# A nanobody against RecX

A tyrosine, with its broad aromatic face, sits in a loop of RecX just ahead of a run of charged residues. This regulatory protein, from a candidate division Zixibacteria bacterium, is the target, and the sequence may cover only one domain.

Target: MPVITALKRVKYHKDRFNLFVGKKFLCTVPDYLVEKLQLKEGVDVPPKIVEEIELESNYFRASETAYRLLTMRPHSQLELRMKMQKRGFPNEVINPVIKKCMENGYLDDREFAEAYVKSRLLSKPRGSRMLMSELRNKGVDREIAGEVISEAMRETSEEELAFNLLQKNRNRLLKQKSVDLKLKIRNFLGYRGFGYDAIRRATDDFLKTIDNEEYNFDEEL

Starting nanobody: QVQLQESGGGLVQAGGSLRLSCTTSGLTSSYAAYSWFRQAPGEEREFVGAIREYNGKTDYADSVKGRFTISRDNAKNTFYLQMNSLKTEDTAVYYCAALKNGLVPLSKYYAYWGQGTQVTVSS

Predicted complex (target, then binder):
Amino acid sequence: MPVITALKRVKYHKDRFNLFVGKKFLCTVPDYLVEKLQLKEGVDVPPKIVEEIELESNYFRASETAYRLLTMRPHSQLELRMKMQKRGFPNEVINPVIKKCMENGYLDDREFAEAYVKSRLLSKPRGSRMLMSELRNKGVDREIAGEVISEAMRETSEEELAFNLLQKNRNRLLKQKSVDLKLKIRNFLGYRGFGYDAIRRATDDFLKTIDNEEYNFDEEL
Amino acid sequence: QVQLQESGGGLVQAGGSLRLSCTTSGLTSSYAAYSWFRQAPGEEREFVGAIREYNGKTDYADSVKGRFTISRDNAKNTFYLQMNSLKTEDTAVYYCAALKNGLVPLSKYYAYWGQGTQVTVSS
Repeated sequence: MPVITALKRVKYHKDRFNLFVGKKFLCTVPDYLVEKLQLKEGVDVPPKIVEEIELESNYFRASETAYRLLTMRPHSQLELRMKMQKRGFPNEVINPVIKKCMENGYLDDREFAEAYVKSRLLSKPRGSRMLMSELRNKGVDREIAGEVISEAMRETSEEELAFNLLQKNRNRLLKQKSVDLKLKIRNFLGYRGFGYDAIRRATDDFLKTIDNEEYNFDEEL
Repeated sequence: QVQLQESGGGLVQAGGSLRLSCTTSGLTSSYAAYSWFRQAPGEEREFVGAIREYNGKTDYADSVKGRFTISRDNAKNTFYLQMNSLKTEDTAVYYCAALKNGLVPLSKYYAYWGQGTQVTVSS
């Protein structure tokens, strides 16, 4: 019969114990499990109870892992699941952890997408096609991703974002006069995932600003 | 780098009002949430409320719902805790904090904390 040989509170963590069965370390258990199962040194633990303890300990570890990941930044459901699978957690514990995170509001694909798009547009603006690709790679449903991108661009249209990005990069774009400027602009915006209509309109508006300045362009040499 | 500084604490009579301010610097993440926590003597730090950067949504602890309001002034890099209908139970040191993820309002996972400001509610 397996017997608890030690129950040692983890140094610097008052919410958990290291559990020893038959003089071997079995797992770390949270306070609530110790109280629920009345665990203490000298108590017999049948093999079925040992299995329950190991499952609950694995769920506790999985939850702690999920919370650490989520504290660093928002995740989509798919992204969190994949990270937990790569860390070796079985679906038996991943599924209830994901469910609990969703119930608590810690995991929400629409909220993730809103935060993601806001962050990207503030730090490194990009077009709707790249944003869609990135959100889809994170497992966000296409309809949700489309709605979030559309809402984010209600205040500043994709055309305006593209134009502002061209203006910000004006010196870089104009550096080599012998290059087809229209093609250079198309490639610059296309690489950043702007849609065709946004590229076309932003290019036309940007070229107008160059035409208005052409009288002074060569005199600085 | 990231710095948070509380102000506006003090002594107030029960039933009164007080507004706390938190000035932020060096924080550039749109994932962030700005939150208030409080700690009474001999107790663990407890969540009071938060406001999420990316959508402005607020969340409050049940103990303060309807009495406390969080707001933000982006132009001043400042967020506020408006405390109304104060009770003696609201006496605590109030901390502002910045979360890397506004969806997870757990105190043990915060990255940035202010120094705290004392609020004392007298009967």

All structures here are computed, as is every verdict on whether a mutation helps, harms or leaves binding alone. Numbering runs sequentially along each chain and follows no antibody scheme. Mutations are always in the nanobody, and each trial is compared with the baseline, the best design so far. The starting design has no reliable pose on RecX.

## The CDR loops

Trial 1 makes N101W and Y109N in CDR3, and predicted affinity is lower. One position gains an aromatic ring and the other loses one, but neither design docks convincingly, so contacts cannot explain the result.

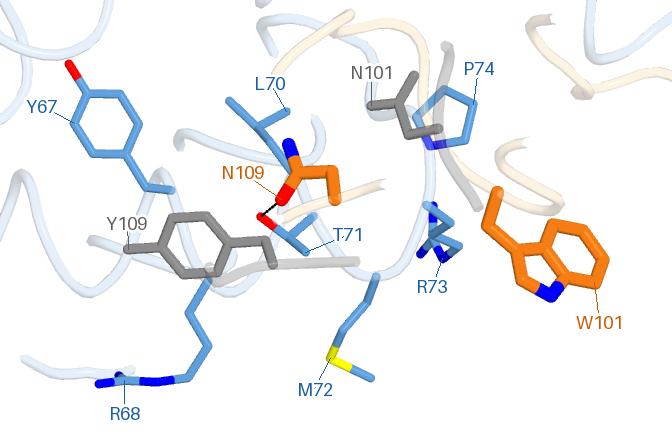
N101W and Y109N near target Y67, R68 and L70 to P74, with old side chains gray, new ones orange and target residues blue. Each close-up shows one of several predicted models, with close polar atoms joined by dashes; the description keeps to bonds found in a majority of the models.

Trial 2 combines Y31F in CDR1 with L106I and Y109L in CDR3, and the modelled interaction gets weaker. Two hydroxyl groups disappear, again with no dependable pose to interpret.

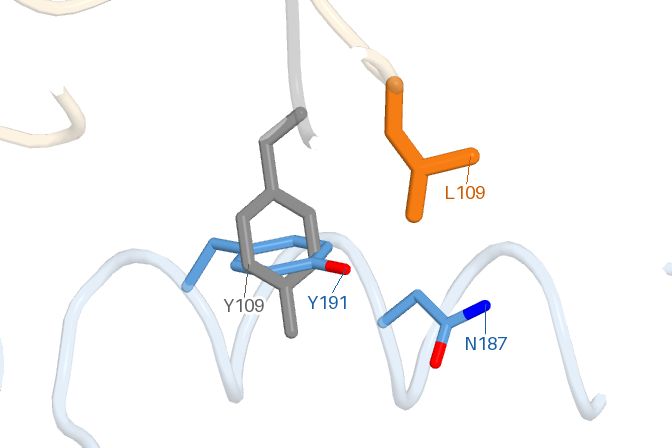
Y109L near target N187 and Y191, with the old binder laid onto the new pose.

With K57R alone in CDR2, trial 3 is predicted to bind more weakly. The mutation keeps the positive charge, and the pose remains uncertain.

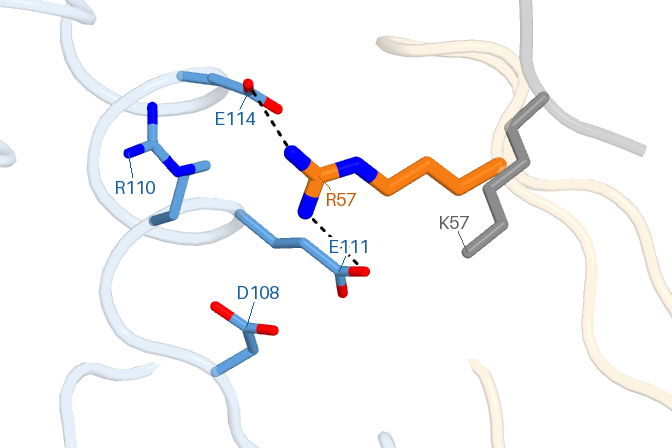
K57R near target D108, R110, E111 and E114.

## The target's L70 backbone and E111

Trial 4 joins K57R to N101S and L106F in CDR3, and predicted binding is stronger. A credible pose emerges. R57 forms a salt bridge with target E111, and the nanobody's F106 rests against target Y67. S101 hydrogen-bonds to the backbone of target L70 and R73 while touching T71, M72 and R73, a close approach that suits a small polar side chain.

K57R was unhelpful alone, so the gain appears to need at least one of its companions. All three enter the baseline.

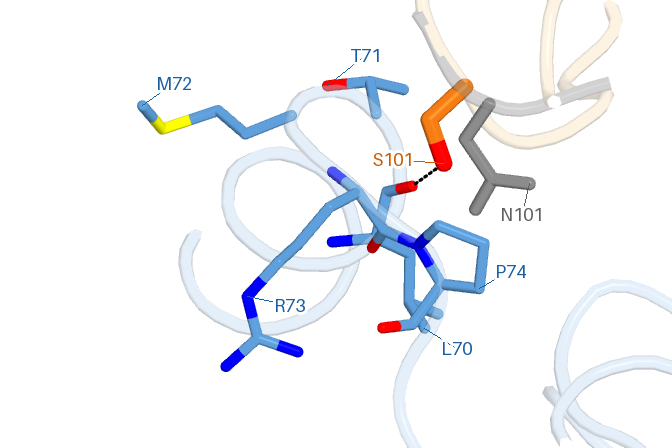
N101S beside target L70, T71, M72, R73 and P74.

Trial 5 makes Y54R in CDR2 with the reversions R57K and S101N, and predicted affinity is much lower. Y54 had lain against target E111, E114 and A115. Arginine might seem a natural partner for those glutamates, yet the pose becomes unreliable. The reversions also replace two residues that made polar contacts, so the cause cannot be isolated.

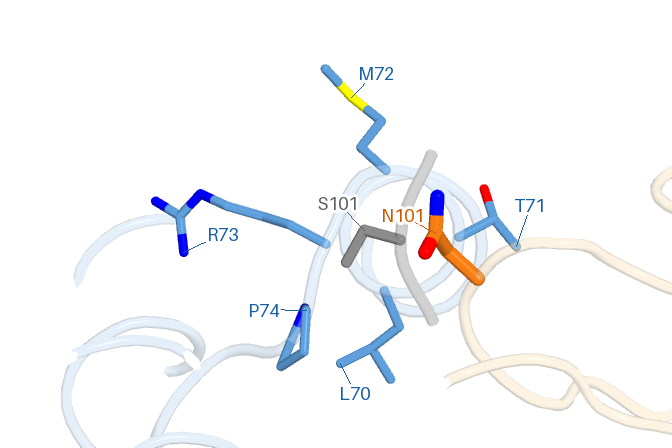
S101N beside the target segment from L70 to P74.

## Around target Y106

L103Y in CDR3 is the only mutation in trial 6, and the modelled interaction gets stronger. Leucine only grazes target Y106, whereas tyrosine packs against it, probably because the larger ring offers more reach and a flat surface. R57 also gains a salt bridge with target D108, although Y31 loses contact with target P74 and S101 no longer packs against target R73. L103Y is carried forward.

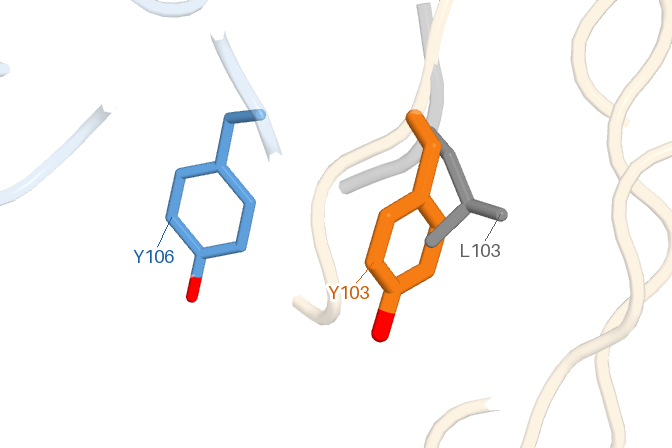
L103Y beside target Y106.

Trial 7 pairs Y54L with V104L in CDR3, and the design is predicted to bind far more tightly. L54 keeps the tyrosine's contacts with target E111 and E114, presumably along their nonpolar stems. L104 keeps the valine's contacts with target Y67 and Y106 but gives up T71.

Those local changes hardly explain so large a gain. The whole interface may sit better: S30 now meets target K118, Y31 returns to target P74, and the S101 hydrogen bond to the L70 backbone is seen again. Both mutations join the baseline, with their separate contributions unknown.

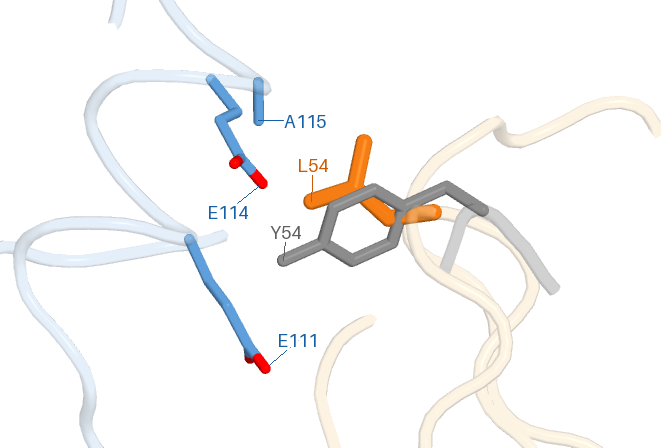
Y54L beside target E111, E114 and A115.

## CDR1 and the two target helices

In trial 8, Y31S and the CDR3 mutation S107A leave predicted affinity about the same. Serine at 31 retains the contact with target P74 but loses A115, suggesting that the ring contributes little. Neither residue at 107 touches RecX consistently. The baseline stands.

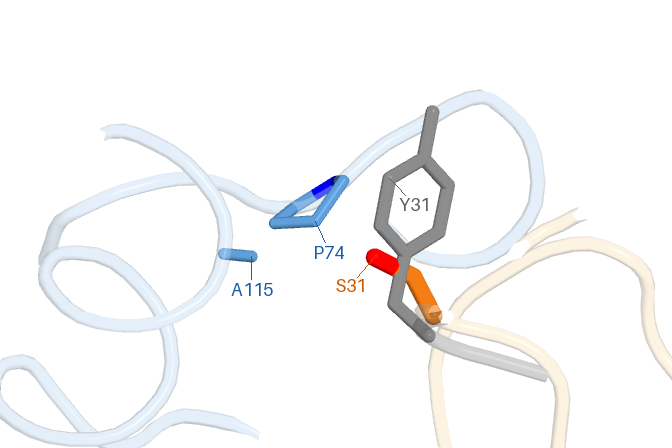
Y31S beside target P74 and A115.

Trial 9 makes L54V, N55H and Y109H, and predicted binding is much weaker. In the baseline, L54 lies against target E111 and E114, N55 hydrogen-bonds to E111, and Y109 packs against target Y67 and R68. The variant has no trustworthy pose. Shorter reach, altered hydrogen-bond geometry or a smaller ring could each be responsible.

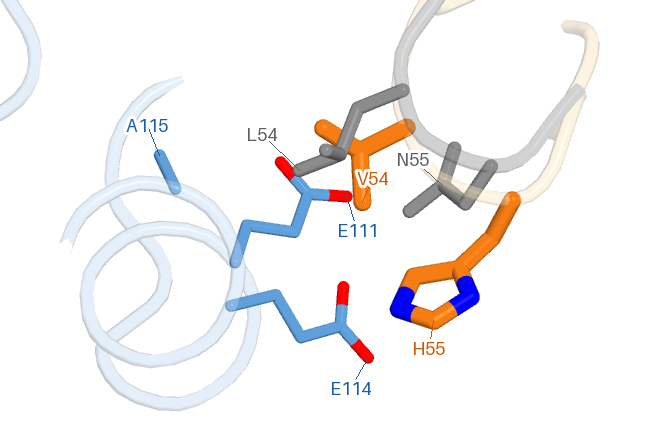
L54V and N55H near target E111, E114 and A115, with the variant laid onto the baseline's pose.

Y31S returns with the CDR3 mutation K100R in trial 10, and the modelled interaction is essentially unchanged. S31 again keeps target P74 and loses A115, while neither lysine nor arginine at 100 finds a stable partner. Neither mutation is kept.

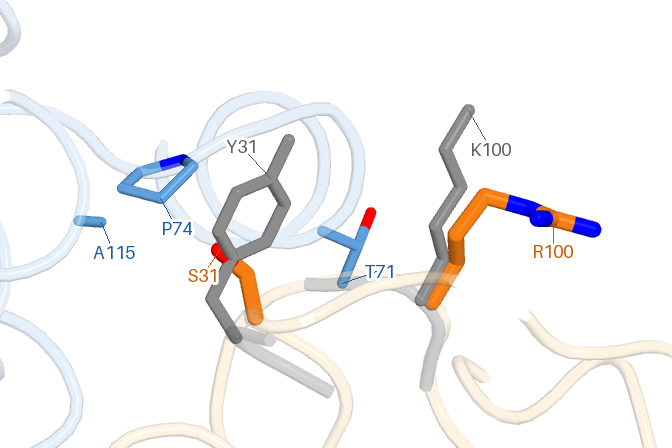
Y31S and K100R near target T71, P74 and A115.

Trial 11 combines R52I and R57V in CDR2 with Y109F, and the modelled interaction gets far weaker. R52 had bridged to target E111 and hydrogen-bonded to the G105 backbone, while R57 had bridged to target D108 and E111. Hydrocarbon side chains can do neither, which plausibly explains why no reliable pose remains. The lost hydroxyl at 109 may also matter.

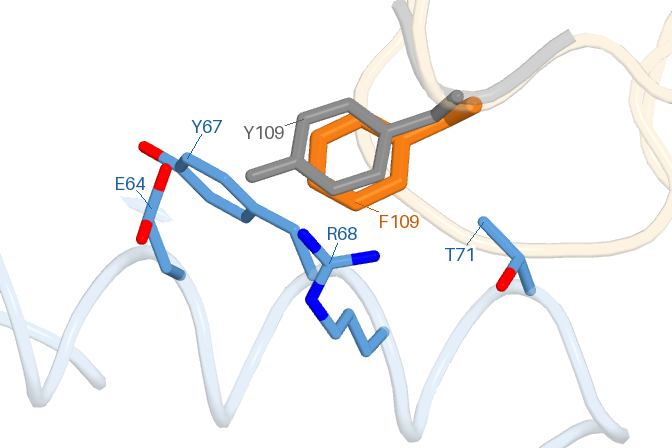
Y109F near target E64, Y67, R68 and T71, with the variant laid onto the baseline's pose.

## CDR3 and its surroundings

Trial 12 tests S107A alone, and predicted binding holds roughly steady. With no lasting target contact before or after, the hydroxyl appears dispensable. The baseline keeps its serine.

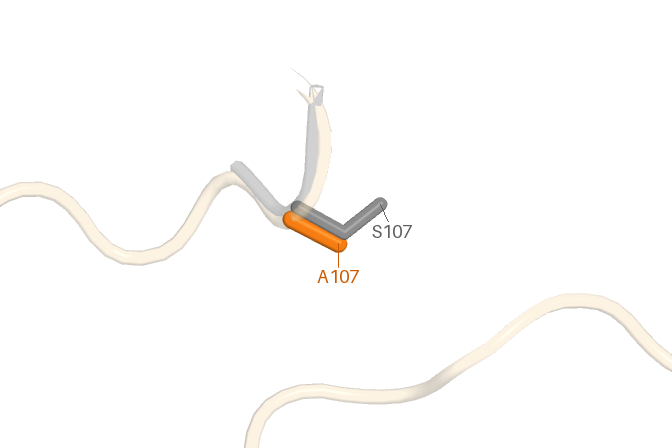
S107A, with no target residue close enough to be drawn.

With Y103V in trial 13, predicted affinity is far lower. The ring that packed against target Y106 is gone, and the pose becomes uncertain. Tyrosine has now outperformed both leucine and valine, which suggests that this position needs reach or an aromatic face beyond simple hydrophobicity.

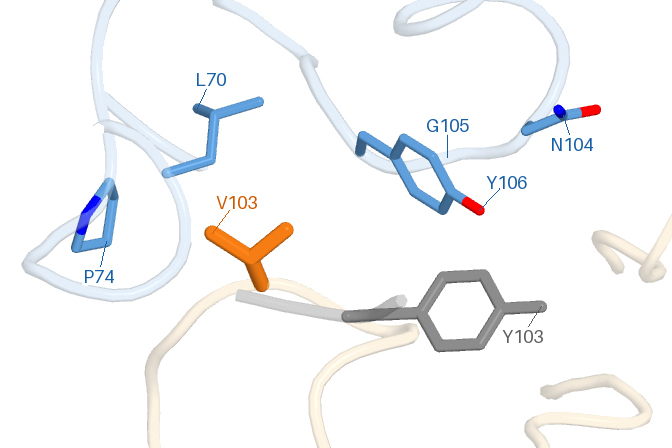
Y103V near target L70, P74, N104, G105 and Y106.

Trial 14 makes R52Y, L104Y and Y109Q, and the design is predicted to bind much more weakly, with no dependable pose. Tyrosine cannot reproduce the R52 salt bridge to target E111, and at 104 it may crowd target Y67 and Y106. Glutamine removes the ring that lay against target Y67 and R68. Any of these could contribute.

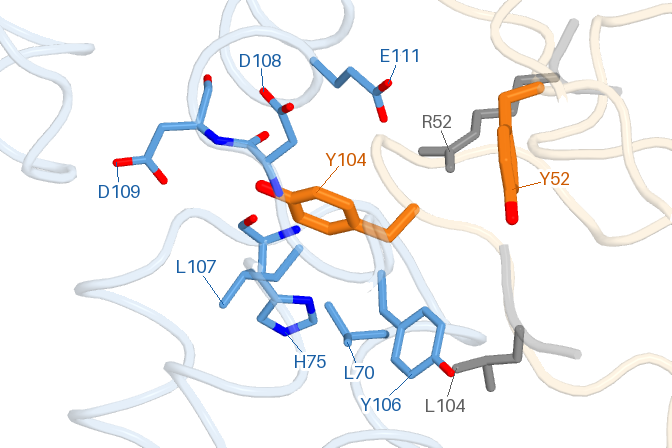
L104Y and R52Y near target L70, Y106, D108 and E111, with the variant laid onto the baseline's pose.

## What the RecX surface asks of a binder

The best design is that of trial 7, carrying Y54L, K57R, N101S, L103Y, V104L and L106F. Its interface is modelled with confidence, and its predicted affinity is far higher than the starting design's.

Final nanobody: QVQLQESGGGLVQAGGSLRLSCTTSGLTSSYAAYSWFRQAPGEEREFVGAIRELNGRTDYADSVKGRFTISRDNAKNTFYLQMNSLKTEDTAVYYCAALKSGYLPFSKYYAYWGQGTQVTVSS

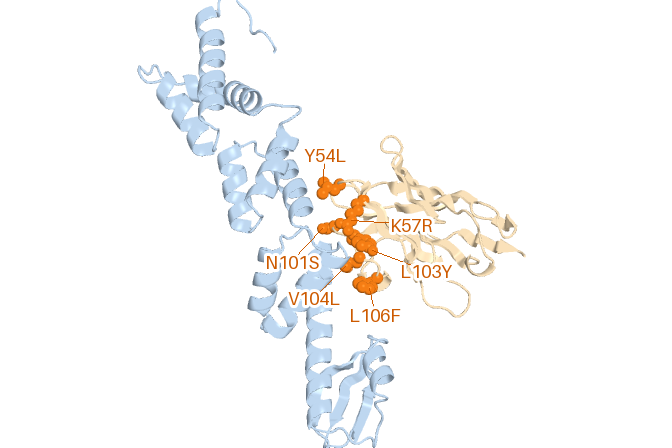
The final complex, with the target pale blue, the nanobody pale orange and side chains that differ from the start as orange spheres.

The predictions favor aromatic and nonpolar cover for target Y67 and Y106. The clearest evidence is for tyrosine at nanobody position 103, which is accompanied by L104, P105, F106 and Y109. Nearby, a small polar residue at 101 reaches the target's L70 backbone.

They also favor arginines at 52 and 57 facing the acidic patch of target D108 and E111, with N55 supplying a hydrogen bond and L54 packing alongside. Nanobody K108 bridges to target D15 and E64 despite the like charge of R16 nearby, though no trial tests it. Positions 31, 100 and 107 tolerate the substitutions tried.

The predictions argue most directly against a small aliphatic residue at 103. Removing the CDR2 arginines or replacing Y109 also looks risky, although that evidence comes only from combined mutations.